# Side-chain changes in a minibinder for a Salinibacter TetR-family protein

The target is a bacterial regulatory protein of the TetR family from Salinibacter, or possibly one domain of it.

Target sequence: MFTAIPLPMSVDDRQREEKRQRRRTIVDAAETVLDEKGRDAMTMADIADEAEVSRSLLYVYFENMADIVLAVTHRGFRAMRERFEAAAQQHDTGRAQIRAVGDAYVRFSREKPTLFRLVAQFESRAADPDESSERVRRCLAEADRGLQVISTAIRAGIDDGSIRQDLDPRQTAVTLWGATHGLIQLAANKGGGLEKRYNLDPGSLLNNGLDLLGRALADQDGS

Starting binder sequence: SQEELQEMVARDGVFAMRRAKTPEEFAAAYEAAKKAVREHKGLTEAQKQEFIDLLQLFYEQNQ

The predicted pose of the binder on its target:
């Protein structure tokens, strides 16, 4: 008579889980070192020390430093996408979803500045996916999924009447992403100067910018 | 340092295996990397065994 006992994990399943856990430990260590020292000062020895492994063991899991940085970058894209999805799911109209995603992007930049910086720098260096490593392709896939959250919300807004019908969802998604990124960078890099010279609060700058972008998406039928 | 020598030898052996394009090339690169370690004149016998263990770990995880 058989009992209802779960089957044990196979040898192959255990080995895959151990590989994932060791990779995760190394990526966690790399993120910590990046937070503390920045990309330019980080070394393989720093990562090995933080992860409590030998430098030789790093090469079992990663080809080189750039490969490890790409793994942290991939974590950044995934975290951003997940935040965008969660924000969009809280609202019923496409326009409200877009505002929530914009707010989530602002929060991501504040809460995860190292991941935000890596995501931002990645797009300037990864021009050709066909000639890219597997890790670069995984980053691009997560970036595309994040952009798709935005374009899906725009399409939903066109369908529900909250967003003007004469917009292309993909082009508009890229435009909104770029505009919001520029506002975040402006607030971060020049906010103190703008505040002193023009009495402009950096937080108000971001809120006003997202509000203006939201109004631009609305139906043109005037009141 | 000896740790830096061991890191360099490990990196070079695993690099050759990463470049293999077929299972046959992968297996051949693995055997060649182990042979190069066994014949290496700058490593102690303990270091050779440690590095062979790392090559085996990589081989098993990437079949």
């Amino acid at each position: 008579m058989f009992t209802a006992i779960p089957l044990p994990m196979s040898v192959d399943d255990r080995q895959r889980e151990e590989k994932r856990q060791r990779r995760r430990t190394i990526v966690d260590a790399a993120e910590t070192v990046l937070d503390e020292k920045g990309r330019d000062a980080m070394t393989m020895a720093d990562i090995a020390d933080e992860a409590e492994v030998s430098r030789s063991l790093l090469y079992v899991y990663f080809e080189n430093m750039a490969d490890i940085v790409l793994a942290v970058t991939h974590r950044g894209f995934r975290a951003m996408r997940e935040r965008f999805e969660a924000a969009a799911q809280q609202h019923d109209t496409g326009r409200a979803q877009i505002r929530a995603v914009g707010d989530a992007y602002v929060r991501f930049s504040r809460e995860k500045p190292t991941l935000f910086r890596l995501v931002a720098q990645f797009e300037s260096r990864a021009a050709d996916p066909d000639e890219s490593s597997e890790r670069v392709r995984r980053c691009l896939a997560e970036a595309d999924r994040g952009l798709q959250v935005i374009s899906t919300a725009i399409r939903a807004g066109i369908d529900d009447g909250s967003i003007r019908q004469d917009l292309d969802p993909r082009q508009t998604a890229v435009t909104l992403w770029g505009a919001t990124h520029g506002l975040i960078q402006l607030a971060a890099n020049k906010g103190g100067g703008l505040e002193k010279r023009y009495n402009l609060d950096p937080g108000s700058l971001l809120n006003n910018g997202l509000d203006l972008l939201g109004r631009a998406l609305a139906d043109q039928d005037g009141s | 340092s000896q740790e830096e020598l061991q890191e360099m030898v490990a990196r070079d052996g695993v690099f050759a295996m990463r470049r293999a394009k077929t299972p046959e090339e992968f297996a051949a690169a693995y055997e060649a990397a182990k042979k190069a370690v066994r014949e290496h004149k700058g490593l102690t016998e303990a270091q050779k065994q440690e590095f062979i263990d790392l090559l085996q770990l990589f081989y098993e995880q990437n079949q």

All structures and binding outcomes here are computed predictions, not measurements.

## 1. F58I

Q: Binder residue F58, in helix 3, rests against the target's V60. Is F58I predicted to be deleterious to binding?

A: Yes, strongly so, and the starting design remains the running best. The candidate has no reliable placement on the target, so the contacts of I58 are unknown. Isoleucine is also hydrophobic, but it is smaller and branches near the backbone, and it probably cannot cover V60 as the broad phenyl ring does.

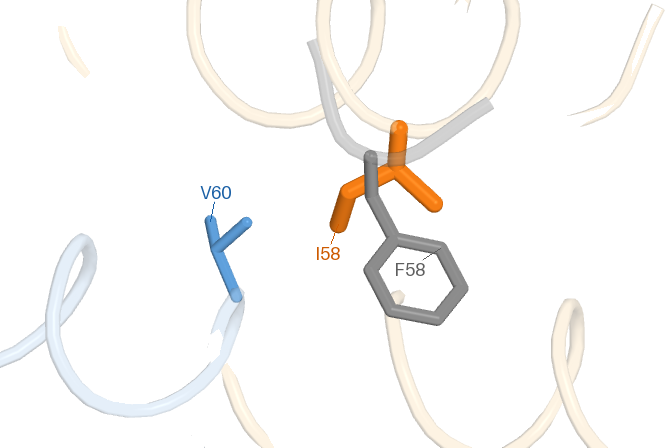
F58I beside target V60, with the old side chain in gray, the new one in orange and the target residue in blue. Each close-up shows one of several predicted models, with close polar atoms joined by dashes; the text follows the consensus of the predictions, so the two can differ.

## 2. N62S

Q: Near the end of helix 3, binder N62 forms a hydrogen bond with target K19. Is N62S harmful or helpful to the modelled complex?

A: Very harmful, and it is not kept. No dependable binding arrangement emerges. Serine can accept a hydrogen bond, but it is shorter than asparagine, and its hydroxyl may fall short of the lysine's amino group.

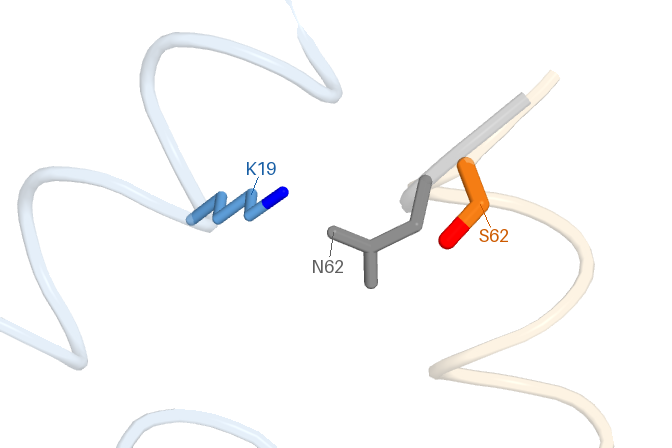
N62S, shown with target K19.

## 3. N62L

Q: N62L replaces the same binder asparagine, the partner of target K19, with leucine. Does predicted binding go down?

A: Yes, it goes far down, so N62 stays. The binder's position on the target is again uncertain. Leucine is close to asparagine in size, but its side chain cannot form hydrogen bonds. Together with N62S, this suggests that the position needs both a polar group and enough reach to bring it to K19.

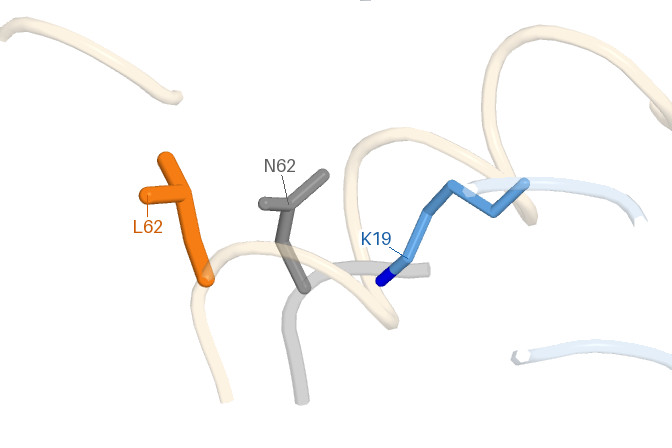
N62L, shown with target K19.

## 4. R18P

Q: Binder R18, in helix 1, hydrogen-bonds to the backbone of target Y59 and V60 and lies against target E63. Is tighter or looser binding expected after R18P?

A: Looser, and the mutation is dropped. The predicted complex is too uncertain to assign new contacts. Arginine is well suited to donating hydrogen bonds to backbone carbonyls near the end of a target helix. Proline cannot do this, and it may also distort the binder's own helix.

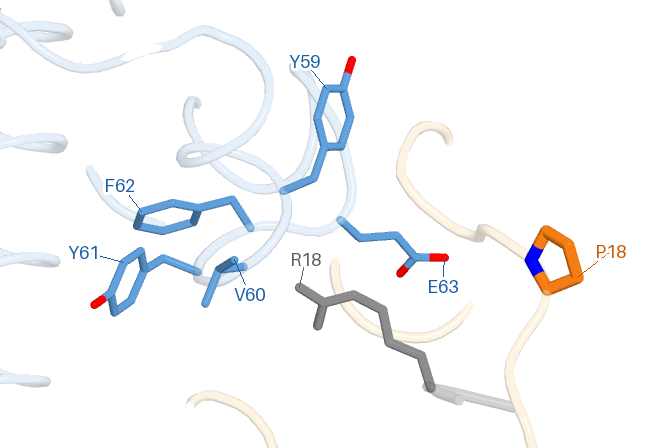
R18P laid onto the earlier design's pose, with target Y59, V60, Y61, F62 and E63.

## 5. F26L

Q: Binder F26 sits in helix 2 and has no consistent contact with the target. Is F26L harmful or helpful in the prediction?

A: Harmful, apparently, and the starting design is still the running best. The candidate has no convincing fit to the target, a result that interface contacts do not explain. Possibly the phenyl ring supports the binder's own fold in a way that the smaller leucine cannot.

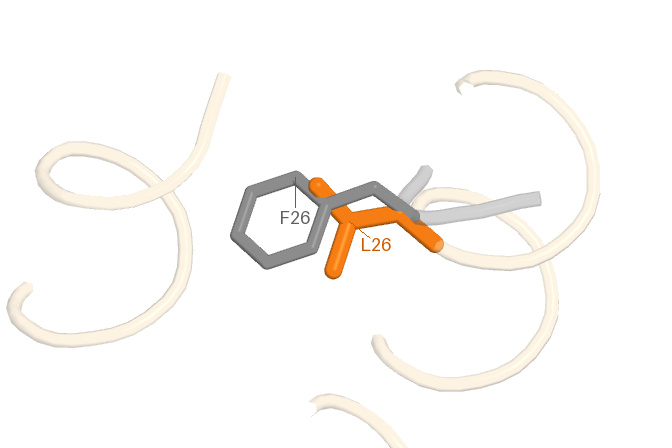
F26L, with no target residue close enough to be drawn.

## 6. F15S

Q: Binder F15, in helix 1, only grazes target E63. How does F15S change predicted affinity for the target?

A: It raises it, and this candidate becomes the running best, so F15S is carried forward. S15 makes no lasting contact with the target, so no new bond accounts for the gain. A large hydrophobic ring may be poorly suited to a spot beside a charged glutamate, where a small polar serine can remain hydrated and out of the way.

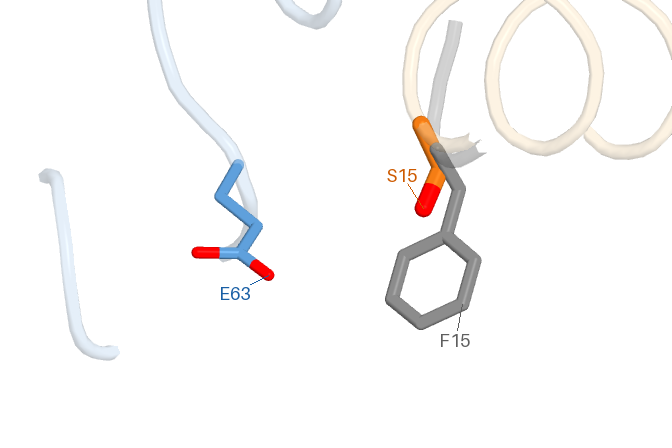
F15S, shown with target E63.

## 7. Q61D

Q: Binder Q61, in helix 3, lies against target K19 and Y61, with a hydrogen bond to Y61 and a backbone hydrogen bond to K19. Is Q61D, added to F15S, deleterious to predicted binding?

A: Yes, severely, and Q61 is retained. No trustworthy complex is predicted. A negative charge near a lysine might seem attractive, but aspartate is shorter than glutamine and lacks its hydrogen-bond-donating amide. It probably cannot reproduce the packing or the bond to Y61.

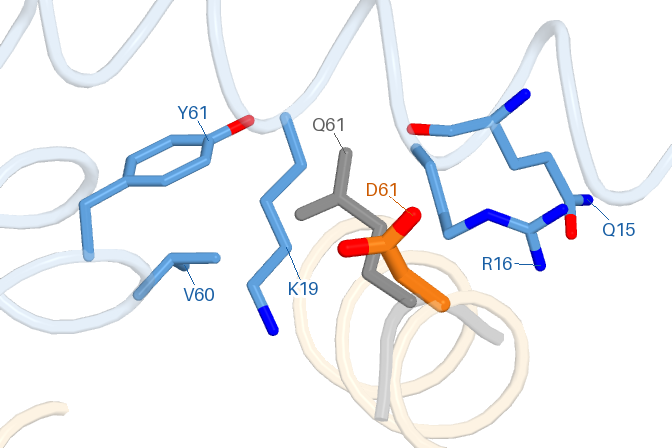
Q61D laid onto the earlier design's pose, with target Q15, R16, K19, V60 and Y61.

## 8. E7M

Q: In the running best, binder E7 in helix 1 forms a salt bridge with target R55, and it both touches and hydrogen-bonds to target Y59. Is E7M harmful or helpful to the computed complex?

A: Harmful by a wide margin, so it is set aside. The binder cannot be placed with confidence. Methionine is long and flexible enough to occupy similar space, but it has no carboxylate. Losing the charge pairing with R55 is a likely cause.

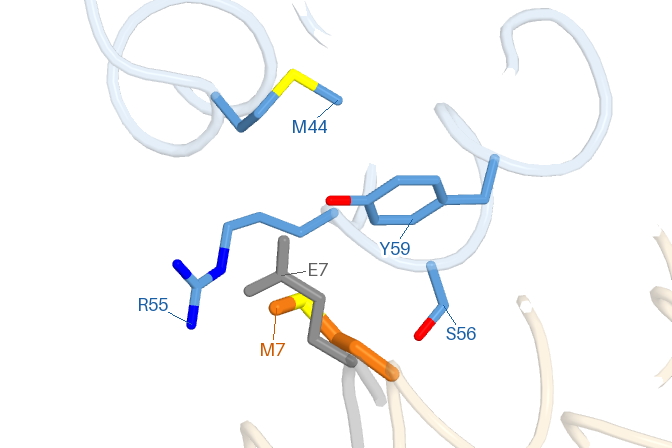
E7M among target M44, R55, S56 and Y59.

## 9. E7K

Q: E7K puts lysine in place of the binder glutamate that contacts target R55 and Y59. Does binding go down in the prediction?

A: Yes, steeply, and the running best is unchanged. There is no reliable structure from which to read the contacts of K7. Like methionine, lysine cannot form the salt bridge, and its positive charge may also repel R55.

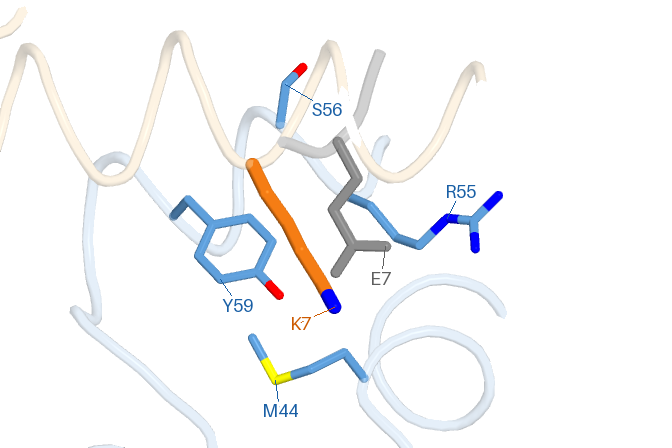
E7K among target M44, R55, S56 and Y59.

## 10. R18Y

Q: With F15S in place, binder R18 hydrogen-bonds to the backbone of target Y59 and rests against target E63. Is modelled binding tighter or looser after R18Y?

A: Looser, so R18 stays. How this candidate would sit on the target is unresolved. Tyrosine fits a helix better than proline and can donate a hydrogen bond, yet both replacements lose ground. This points to something arginine itself supplies, probably a flexible reach ending in a positively charged group with several hydrogen-bond donors.

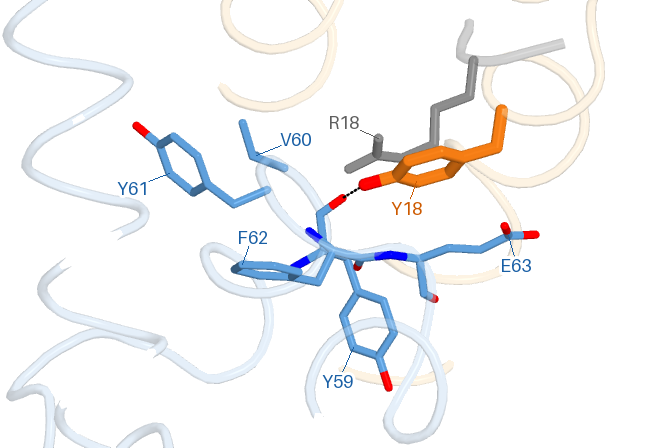
R18Y beside target Y59, V60, Y61, F62 and E63.

## 11. E7H

Q: E7H puts histidine where binder E7 pairs with target R55 and hydrogen-bonds to target Y59. Is it predicted to be harmful or helpful?

A: Harmful, apparently, and it is not carried forward. H7 leans against R55 and forms a hydrogen bond with target S56. The salt bridge and this position's contacts with Y59 are gone, and binder A10 no longer touches S56. The new contacts may explain why histidine costs less than methionine or lysine, but they seem not to make up for the missing negative charge.

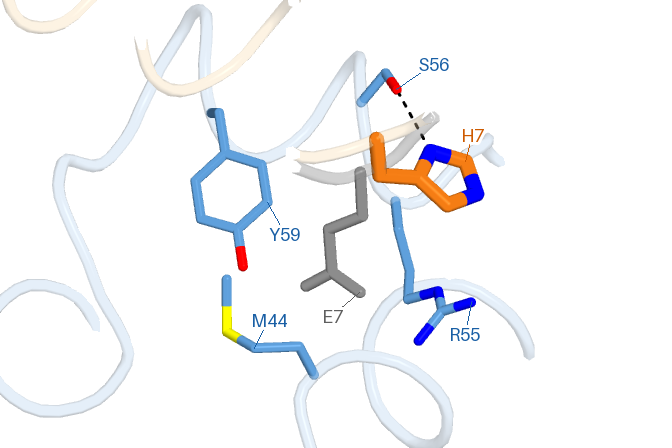
E7H among target M44, R55, S56 and Y59.

## 12. A10N

Q: Binder A10, in helix 1, sits against target S56. How does A10N change the expected affinity?

A: It lowers it greatly, and the mutation is discarded. No well-defined complex is predicted. Asparagine could in principle hydrogen-bond to serine, but only with suitable geometry. Here its amide may be cut off from water without finding a partner to repay that cost.

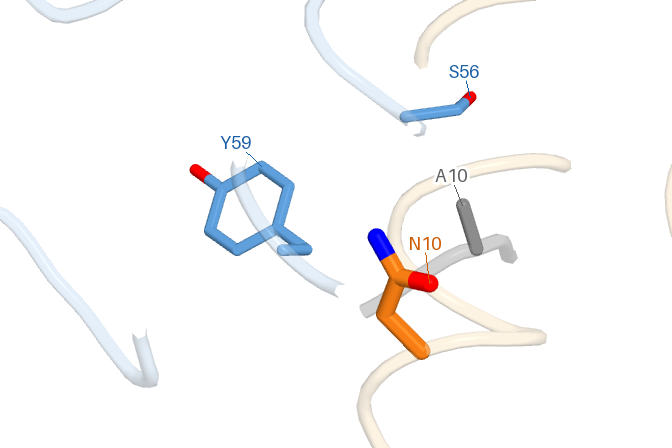
A10N, shown with target S56 and Y59.

## 13. R11M

Q: Binder R11, in helix 1, lies against target Y59. Is R11M deleterious to computed binding?

A: Yes, highly deleterious, and R11 is kept. The prediction gives no credible placement for the candidate. Methionine mimics the long nonpolar stem of arginine but lacks its flat, positively charged tip. Such a tip can interact favorably with a tyrosine ring, which may be why length alone does not suffice.

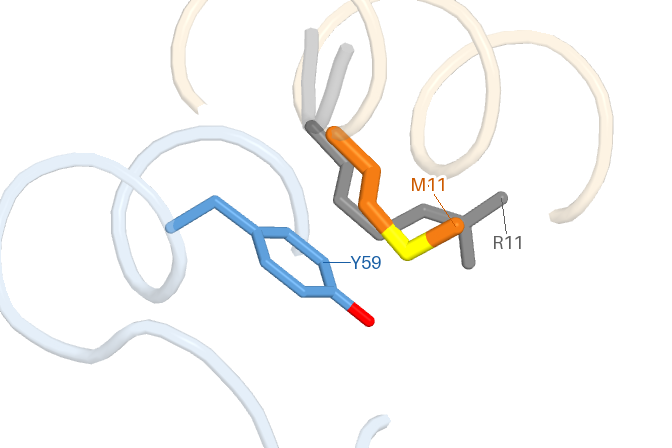
R11M, shown with target Y59.

## 14. A10E

Q: A10E swaps the binder's methyl group against target S56 for a glutamate side chain. Is it harmful or helpful to the predicted complex?

A: Very harmful, and the running best still carries only F15S. The contacts of E10 cannot be established reliably. A carboxylate is costly to remove from water, and a serine offers no opposite charge in return. As with asparagine, a polar group seems poorly accommodated here.

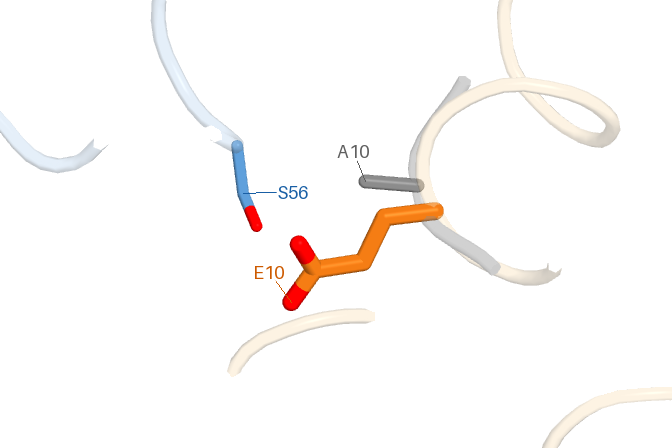
A10E laid onto the earlier design's pose, with target S56.

## 15. A10L

Q: A10L places leucine at the same binder position, where alanine touches target S56. Does predicted binding go down?

A: No, it goes up substantially, and A10L joins F15S in the running best. L10 rests against S56. Binder R11 gains a hydrogen bond to the backbone of target E63, while binder E7 loses its hydrogen bond and packing with target Y59 but keeps its salt bridge to target R55.

Since leucine fits, size alone is unlikely to explain the results with asparagine and glutamate. The position seems to prefer a nonpolar side chain, and leucine may bury more surface than alanine. The shifted contacts nearby may also contribute.

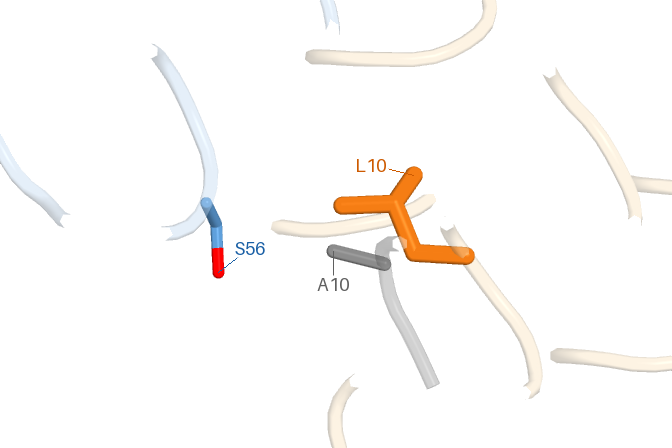
A10L, shown with target S56.

## The overall best design

The best design of the series is F15S/A10L, which ranks far above the starting design and has a confidently predicted interface.

Its sequence: SQEELQEMVLRDGVSAMRRAKTPEEFAAAYEAAKKAVREHKGLTEAQKQEFIDLLQLFYEQNQ

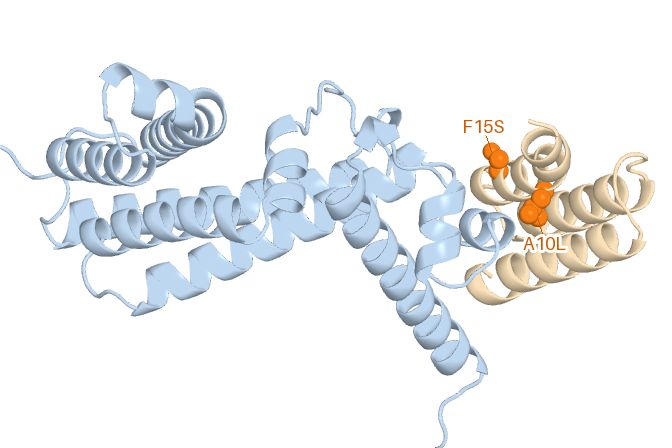
The whole final complex, with the target in pale blue, the binder in pale orange and the side chains changed by F15S/A10L as orange spheres.

## What this target wants from a binder

Along binder helix 1, the predictions favor charged side chains around one nonpolar contact. E3 and E7 both form salt bridges with target R55, and every replacement tried for E7 lowers predicted binding. Position 10 does best with leucine against target S56. Arginine is favored at 11, where it meets target Y59 and the backbone of E63, and at 18, where it bonds to the backbone of target Y59 and V60 and touches E63. At the peripheral position 15, serine is preferred to phenylalanine.

Along helix 3, the predictions favor a hydrophobic patch followed by two amides. Binder L54, L57 and F58 gather around target V60, with L54 also reaching target S56 and L57, and binder L57 reaching target Y61. Binder Q61 hydrogen-bonds to target Y61 and lies against target K19, while binder N62 hydrogen-bonds to K19. The roles of binder E3, L54 and L57 rest on modelled contacts alone, since no candidate changes them.

The predictions argue against removing the negative charge at binder position 7, putting asparagine or glutamate at 10, or giving up the arginines at 11 and 18. They also disfavor shortening or removing the polar groups at 61 and 62, and trading phenylalanine for a smaller aliphatic side chain, whether at 58 in the interface or at 26 outside it.